Swapping residues in a nanobody against a Caulobacter plasmid stabilization protein

The target is a plasmid stabilization protein from Caulobacter, possibly one domain of it, and the binder is a nanobody.

Target sequence: MRVRLAATARRDVLRLADFLQERNPAAAKRAMDAIEAGLLSLSEMAERGYRARLGSMRQLFVPFGRAGYVMQYLVDEGEVVVLRIIHALEDR

Starting nanobody: QVQLQESGGGLVQAGGSLRLSCAASGSKIADDPVTWYRQAPGKQREWVATMFHKGITLYASSVEGRFTLSRDNAKNTVYLQMNSLKPEDTAVYYCNLFTEDPVYWGQGTQVTVSS

Computed backbone of the complex, before any changes:
Amino acid sequence: MRVRLAATARRDVLRLADFLQERNPAAAKRAMDAIEAGLLSLSEMAERGYRARLGSMRQLFVPFGRAGYVMQYLVDEGEVVVLRIIHALEDR
Amino acid sequence: QVQLQESGGGLVQAGGSLRLSCAASGSKIADDPVTWYRQAPGKQREWVATMFHKGITLYASSVEGRFTLSRDNAKNTVYLQMNSLKPEDTAVYYCNLFTEDPVYWGQGTQVTVSS
Repeated sequence: MRVRLAATARRDVLRLADFLQERNPAAAKRAMDAIEAGLLSLSEMAERGYRARLGSMRQLFVPFGRAGYVMQYLVDEGEVVVLRIIHALEDR
Repeated sequence: QVQLQESGGGLVQAGGSLRLSCAASGSKIADDPVTWYRQAPGKQREWVATMFHKGITLYASSVEGRFTLSRDNAKNTVYLQMNSLKPEDTAVYYCNLFTEDPVYWGQGTQVTVSS
């Protein structure tokens, strides 16, 4: 099963990384690596067949700094689709 | 300190292909995420593609399926293979690294696609 980022999640990656790169290049690199680790974790979970709740929005927490990131995703037709990547302290 | 150098641009007819290179000195690219941007005259810089440290790639919707990122760790170089080029792809292309040190942007490489 594949992991794919919707356009909104692709923009979220750039937003999160660009904000950090001006202020702290090392943190921006670590944020990009953390986001990648989260995506790989979803890929591993999908390959093991953990997809019992098709169509439901789900969340994965990605550790980073004091708060981390939350990946919002769903399973759609044999793939995991990441919809948003947000800072864990970003209230909606 | 990291200095980037882009190359591989040129003039090509629509439907053609080019391969751009991003070479770095002062850092190993294999450890850093790499992003390509482009800028056409009179427009803001536009994101094109990203390759993460472990090889996940992301592409802008306007280039997905036509452009492919790869890297050669022995040469400390990342490549952007551009196929099925369109006049809309005409721009100066730049690469950027997400590295621990400050990065100096290169001068870019011009891609011109004629109809």

Every structure here is a computed model, and every change in binding is a prediction, not a measurement. Numbers run sequentially along each chain, not by an antibody scheme.

What happens if the starting design takes four swaps at once: K54->R and I56->V in CDR2, N96->T and F98->I in CDR3? K54 and I56 both make backbone H-bonds to the target's E36, and their side chains lie against E36 and L40, with I56 also reaching L39. N96 only grazes Q21, while F98 covers the target's A17, Q21, A28, K29 and M32.
Prediction: the four swaps together are expected to reduce affinity sharply. The model no longer places the binder reliably, so there are no new contacts to read. Valine and isoleucine are smaller than what they replace, which may cost nonpolar contact, but the swaps can't be separated. The starting design remains the best design so far.

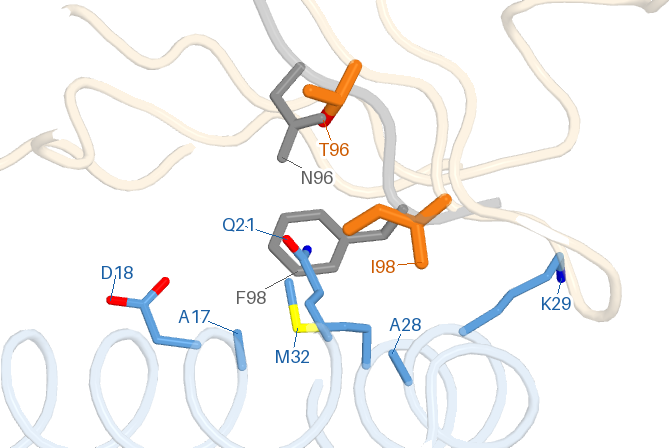
F98->I and N96->T, with the target's A17, D18, Q21, A28, K29 and M32; the old side chains are gray, the new ones orange and the target's residues blue. These views use one predicted model apiece and draw its polar contacts as dashes; the discussion ignores those that don't recur across predictions.

Can a different small nonpolar residue stand in for proline in CDR1? The swap is P33->V, and P33 touches the target's M32.
Prediction: binding is much weaker, and the swap is not kept. The modelled complex loses its dependable arrangement. Valine is nonpolar too, so the single contact with M32 doesn't explain so large a drop.

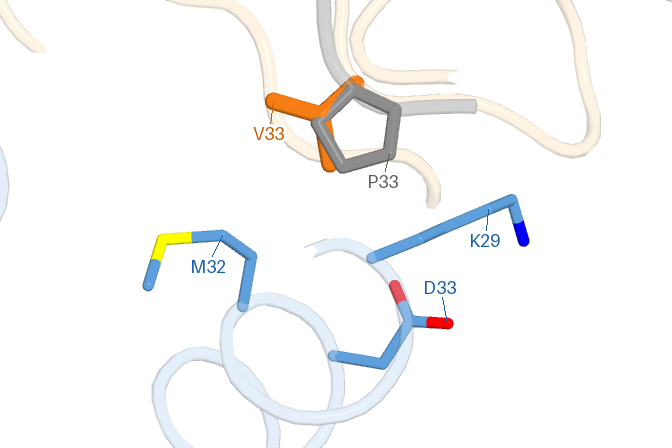
P33->V, with the target's K29, M32 and D33.

Does the acid at position 100 of CDR3 matter? The swap is E100->S, and E100 rests against the target's A26.
Prediction: this one change is expected to impair binding severely, so E100 stays. Again the binder has no trustworthy placement. Serine is shorter and uncharged, and probably offers the target less at this spot.

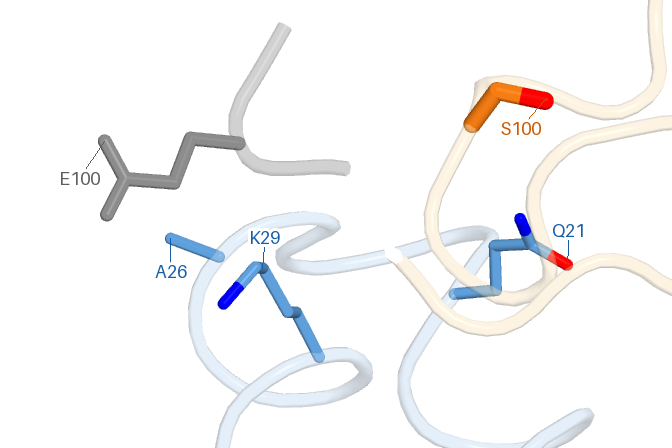
E100->S, laid onto the earlier design's pose, with the target's Q21, A26 and K29.

What if position 100 gets a large aromatic side chain while position 98 loses one? The swaps are F98->I and E100->Y. F98 spans the target's A17, Q21, A28, K29 and M32, and E100 sits by A26.
Prediction: affinity is expected to fall steeply, and neither swap is carried forward. The pose can't be trusted, so it shows no replacement contacts. Isoleucine has less surface than phenylalanine and tyrosine lacks glutamate's charge; either loss could contribute.

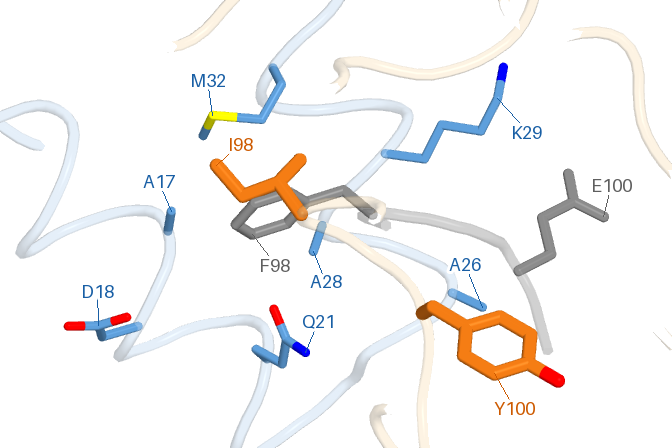
F98->I and E100->Y, with the target's A17, D18, Q21, A26, A28, K29 and M32.

How does the interface take two isoleucines, L58->I in CDR2 and T99->I in CDR3? L58 lies on the target's L5, and T99 lightly brushes P25, A26 and K29.
Prediction: the pair is predicted to weaken binding greatly, so the best design so far is unchanged. The model finds no firm position for the binder. Isoleucine matches leucine in size and greasiness, and T99 had little contact to lose, so the contacts don't account for the result.

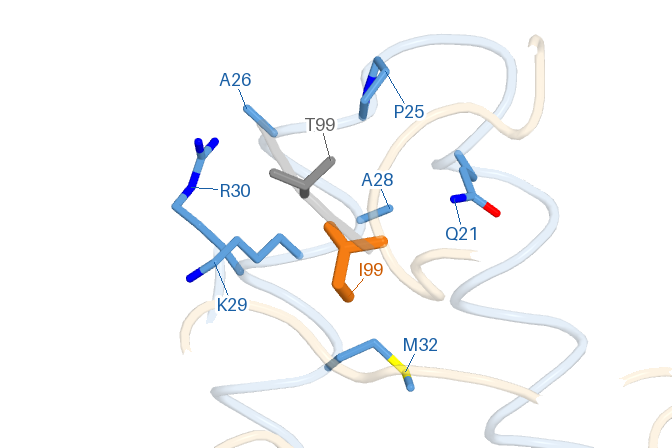
T99->I, laid onto the earlier design's pose, with the target's Q21, P25, A26, A28, K29, R30 and M32.

Could CDR3 work with a more polar set of side chains? This design combines N96->D, F98->Q, T99->L and E100->Q. N96 and T99 make only slight contacts, with Q21 and with P25, A26 and K29 respectively. F98 has its broad patch from A17 to M32, and E100 its place against A26.
Prediction: much weaker binding, with all four swaps dropped. No reliable interface emerges. Glutamine gives up the nonpolar bulk of F98, a plausible cost, though four changes at once leave the blame unassigned.

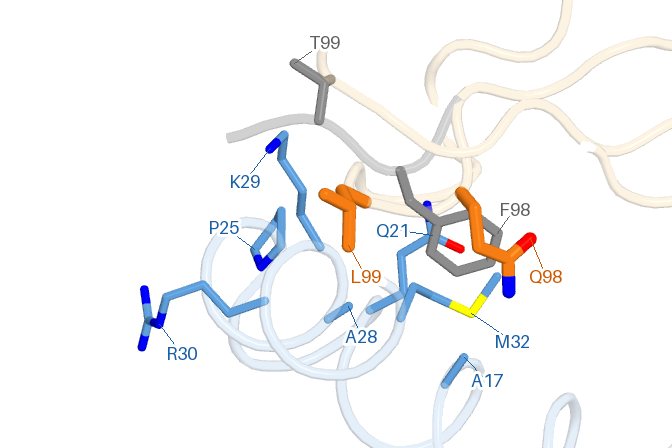
F98->Q and T99->L, laid onto the earlier design's pose, with the target's A17, Q21, P25, A28, K29, R30 and M32.

What about an aromatic in CDR2 and a positive charge in CDR3? The swaps are I56->F, L58->I, F98->R and D101->E. I56 touches the target's E36, L39 and L40, L58 touches L5, F98 holds its wide patch, and D101 has no steady contact.
Prediction: the combination is expected to enhance affinity, and all four swaps are carried forward. F56 keeps its backbone H-bond to E36 and now reaches V3, L5 and L39. I58 meets L5, R10 and V13. R98 makes an H-bond to Q21 and still covers A28, K29 and M32, while E101 just grazes P25. A larger nonpolar side chain at 56 probably suits the greasy residues there, but no single swap can be credited.

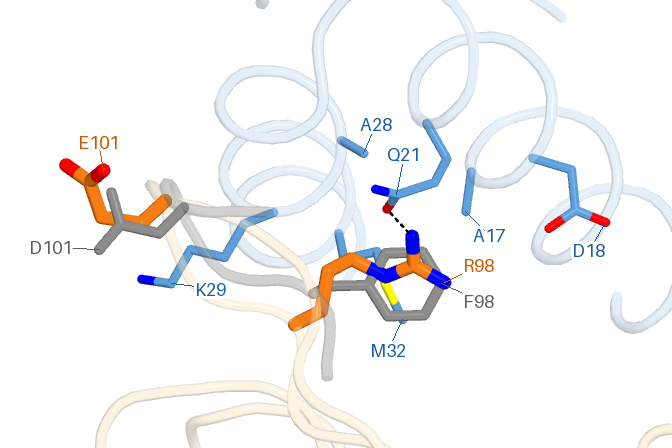
F98->R and D101->E, with the target's A17, D18, Q21, A28, K29 and M32.

Can tryptophan replace the aspartate in CDR1? The swap is D32->W, made in the new best design. D32 lies against the target's K29 and forms a salt bridge with it.
Prediction: binding is weaker, and D32 is retained. W32 still covers K29 but the salt bridge is gone. R98 also loses its contact with A28, although F52 gains one with I35. Losing a negative charge beside a lysine is the likely cost.

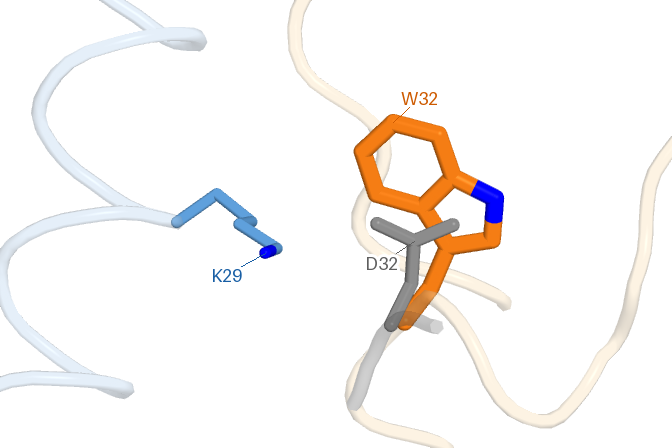
D32->W, with the target's K29.

Is leucine enough where CDR2 has phenylalanine? The swaps are F52->L and G55->S. F52 touches the target's V13, M32 and E36, and G55 makes a backbone H-bond to E36.
Prediction: the pair is expected to reduce affinity by a wide margin, so neither is kept. L52 holds M32 and E36 but not V13. S55 preserves the backbone H-bond, while the binder's S61 loses its H-bond to R10. Leucine's smaller size may explain the lost contact at V13, though G55->S could also matter.

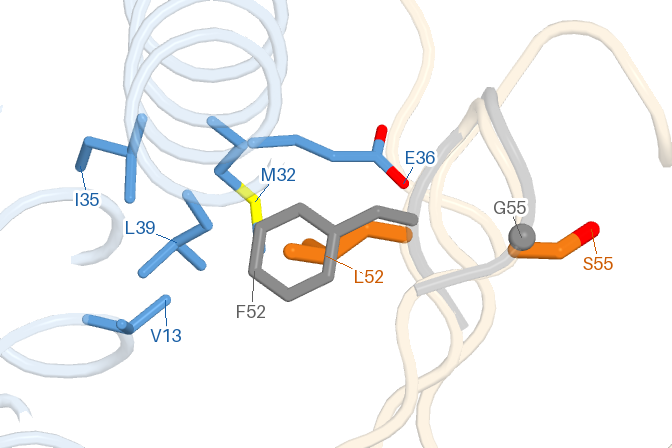
F52->L and G55->S, with the target's V13, M32, I35, E36 and L39.

What do four smaller or similar replacements do across CDR2 and CDR3? The swaps are K54->R, F56->V, R98->L and E100->S. K54 makes a backbone H-bond to E36 and touches E36 and L40. F56 reaches V3, L5, E36 and L39, R98 has its H-bond to Q21 and contacts with A28, K29 and M32, and E100 sits by A26 and K29.
Prediction: the design is predicted to bind far less well, and the best design so far stands. R54 keeps every contact of K54. V56 loses V3, L5 and L39, gaining only L40, L98 touches just A17 and M32, and S100 swaps its old contacts for a backbone H-bond to Q21. Shrinking F56 probably gives up nonpolar contact, but the changes at 98 and 100 are tangled with it.

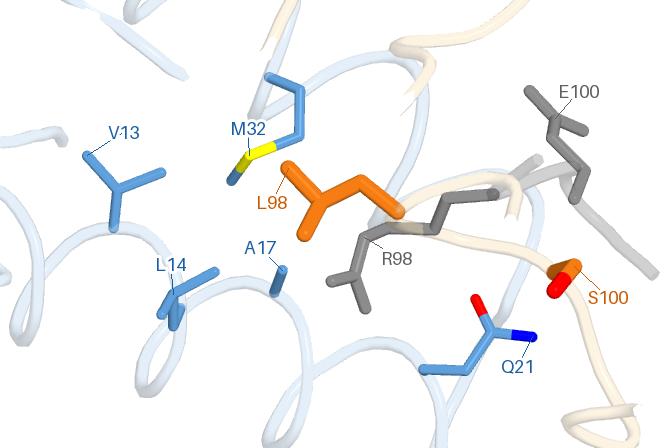
R98->L and E100->S, with the old binder laid onto the new pose and the target's V13, L14, A17, Q21 and M32.

Can the binder do without several charges at once? This design has D31->T, D32->N, R98->L and E100->T. D31 makes a backbone H-bond to the target's K29, D32 a salt bridge with K29, R98 an H-bond to Q21, and E100 lies against A26 and K29.
Prediction: the four swaps are expected to impair binding, and none is adopted. T31 keeps the backbone H-bond, but N32 hardly meets K29. L98 still covers Q21, A28, K29 and M32 without the H-bond, and T100 keeps only A26. The lost charges near K29 are a reasonable suspect, though not an isolated one.

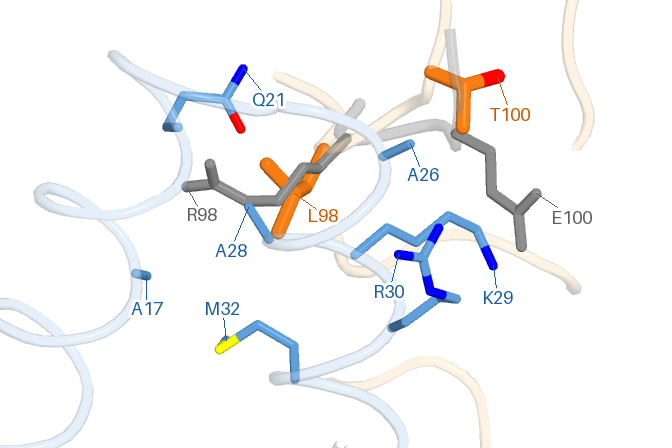
R98->L and E100->T, with the target's A17, Q21, A26, A28, K29, R30 and M32.

What if CDR2 carries a lysine at 53 and another aromatic at 58? The swaps are H53->K and I58->F. H53 touches the target's D33 and makes a backbone H-bond to E36; I58 lies on L5, R10 and V13.
Prediction: binding is stronger, and both swaps join the best design so far. F58 keeps its old contacts and adds L14, and F52 now also reaches I35 and L39. K53 retains the backbone H-bond but comes near K29, a like charge, and D32 and P33 lose their contacts with K29. The broader nonpolar contact around 58 may outweigh those losses, but the pair can't be split.

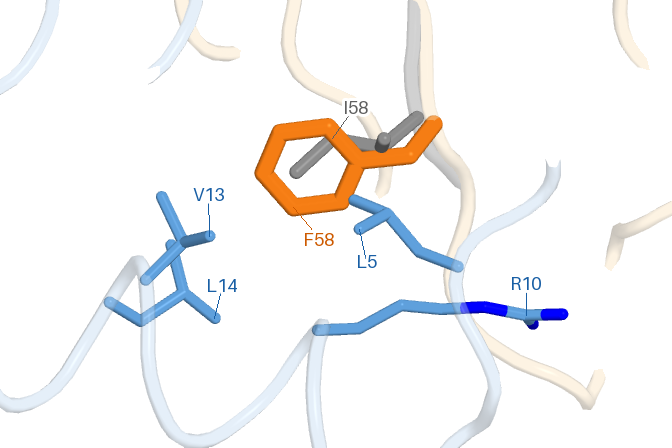
I58->F, with the target's L5, R10, V13 and L14.

Do close relatives work as well as the originals? The swaps are D31->S, F56->Y, R98->K and T99->Q. D31 makes its backbone H-bond to K29, F56 sits among V3, L5, E36 and L39, and T99 makes light contacts. R98 now pairs with the target's D18 in a salt bridge, H-bonds to Q21 and touches A17 and M32.
Prediction: affinity is expected to drop heavily, so all four are left out. The model gives no dependable pose. Tyrosine would bring a polar hydroxyl to a largely greasy area, one possible cause among four.

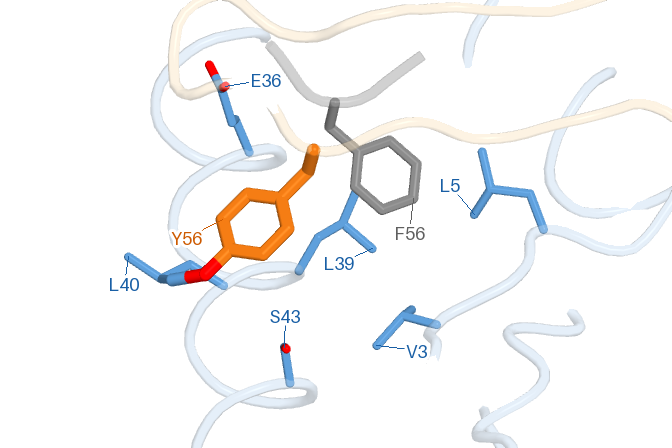
F56->Y, with the target's V3, L5, E36, L39, L40 and S43.

Does a residue with no steady contact have anything to offer? The swap is P102->K, near the end of CDR3.
Prediction: this single change is predicted to improve binding, and K102 is carried forward. K102 itself only skims Q21 and P25. Elsewhere, D32 regains its contact and salt bridge with K29, and P33 touches K29 again. The returning charge pair may account for part of the gain, since K102's own contacts are slight.

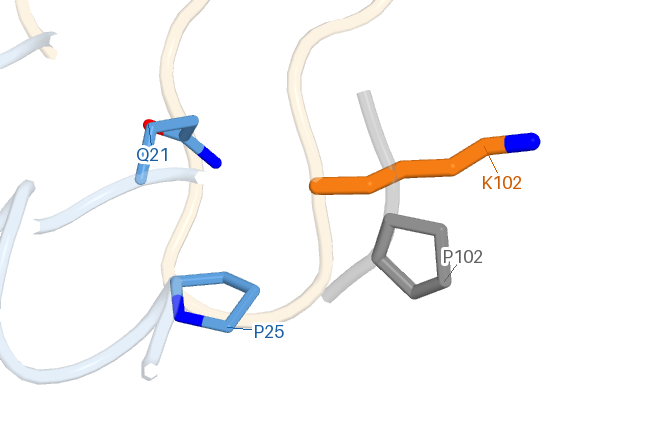
P102->K, with the target's Q21 and P25.

Can proline take over from the phenylalanine at 52? The swap is F52->P, and F52 now touches the target's V13, M32, I35, E36 and L39.
Prediction: much weaker binding, and F52 stays. The binder can't be placed with any assurance. Proline is far smaller and has no aromatic ring, so it probably can't cover the same nonpolar residues.

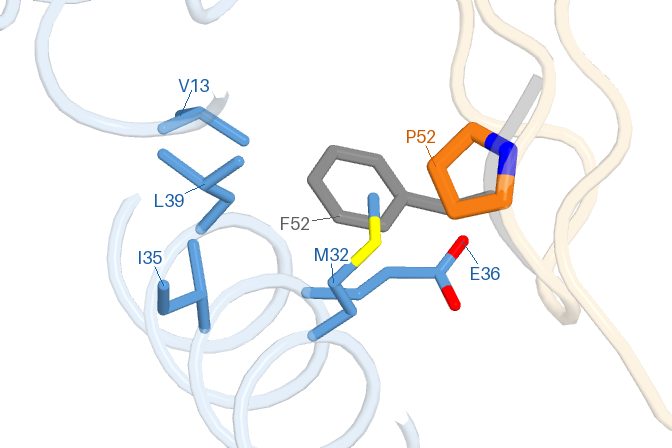
F52->P, laid onto the earlier design's pose, with the target's V13, M32, I35, E36 and L39.

What if both position 52 and position 98 are cut back? The swaps are F52->L and R98->S. F52 has its five contacts, while R98 has a salt bridge with D18, an H-bond to Q21 and contact with M32.
Prediction: the pair is expected to reduce affinity, and the best design so far is unaltered. L52 keeps only M32 and E36, and S98 makes only faint contacts. P33 loses K29, and K53 loses a salt bridge with D33. Serine is too short and uncharged to replace arginine's interactions, and leucine covers less than phenylalanine; both may contribute.

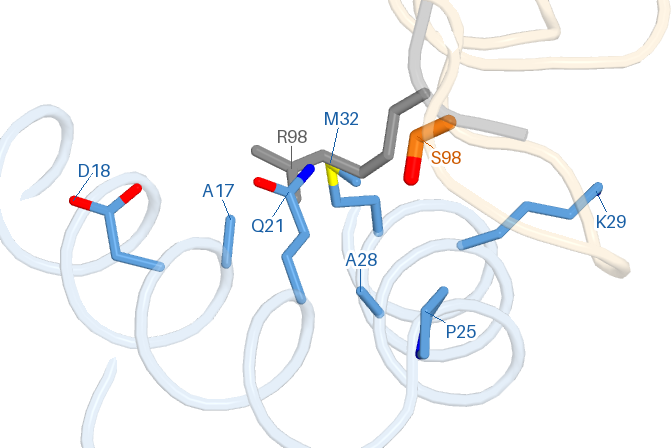
R98->S, with the target's A17, D18, Q21, P25, A28, K29 and M32.

How do two asparagines fare in place of nonpolar side chains? The swaps are F52->N and V103->N. F52 covers V13, M32, I35, E36 and L39, and V103 sits against Q21.
Prediction: binding is far weaker, and neither swap is kept. The modelled interface is not reliable. A small polar side chain is a likely mismatch for the nonpolar residues around F52, though V103->N may add to the loss.

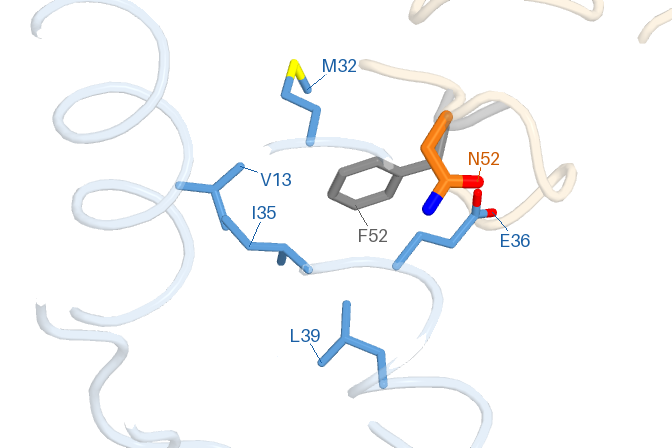
F52->N, laid onto the earlier design's pose, with the target's V13, M32, I35, E36 and L39.

The best design overall is therefore the one completed by P102->K. It differs from the start by H53->K, I56->F, L58->F, F98->R, D101->E and P102->K, and its predicted binding is far stronger than the starting design's.

Final nanobody: QVQLQESGGGLVQAGGSLRLSCAASGSKIADDPVTWYRQAPGKQREWVATMFKKGFTFYASSVEGRFTLSRDNAKNTVYLQMNSLKPEDTAVYYCNLRTEEKVYWGQGTQVTVSS

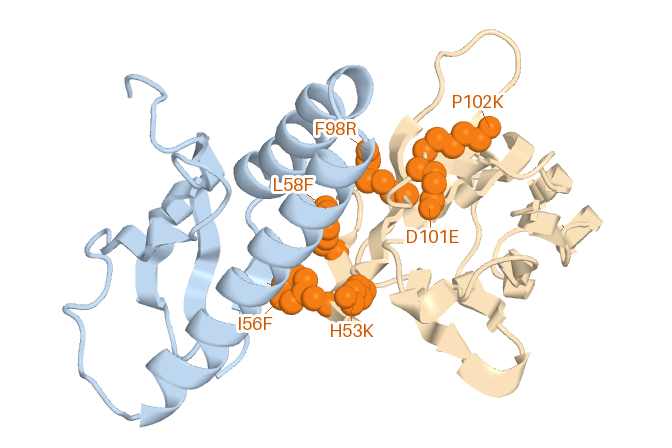
The whole final complex, with the target pale blue, the binder pale orange and the side chains that differ from the start shown as orange spheres.

What does this target want from a binder? The predictions favor broad aromatic side chains in CDR2, at 52, 56 and 58, over the greasy surface formed by the target's V3, L5, V13, M32, I35 and L39. Position 52 has the firmest support: proline alone fails badly there, and leucine and asparagine lose in company. At 56 and 58, phenylalanine appears only in winning combinations, so its own share is unproven.

Charge matters around that surface. An acid at 32 suits the target's K29, and tryptophan there is predicted to be worse. Glutamate at 100, which in the final model pairs with R30, is worth keeping, since serine alone is predicted to cost a great deal. Arginine at 98 can reach D18 and Q21; isoleucine, glutamine, leucine, lysine and serine all appear in losing designs, but always alongside other swaps. Lysine at 102 helps on its own, while lysine at 53 is supported only together with F58.

The predictions also favor leaving P33 alone, even though its contacts don't say why. What to avoid, then, is shrinking or adding polarity at 52, and removing the acids at 32 and 100.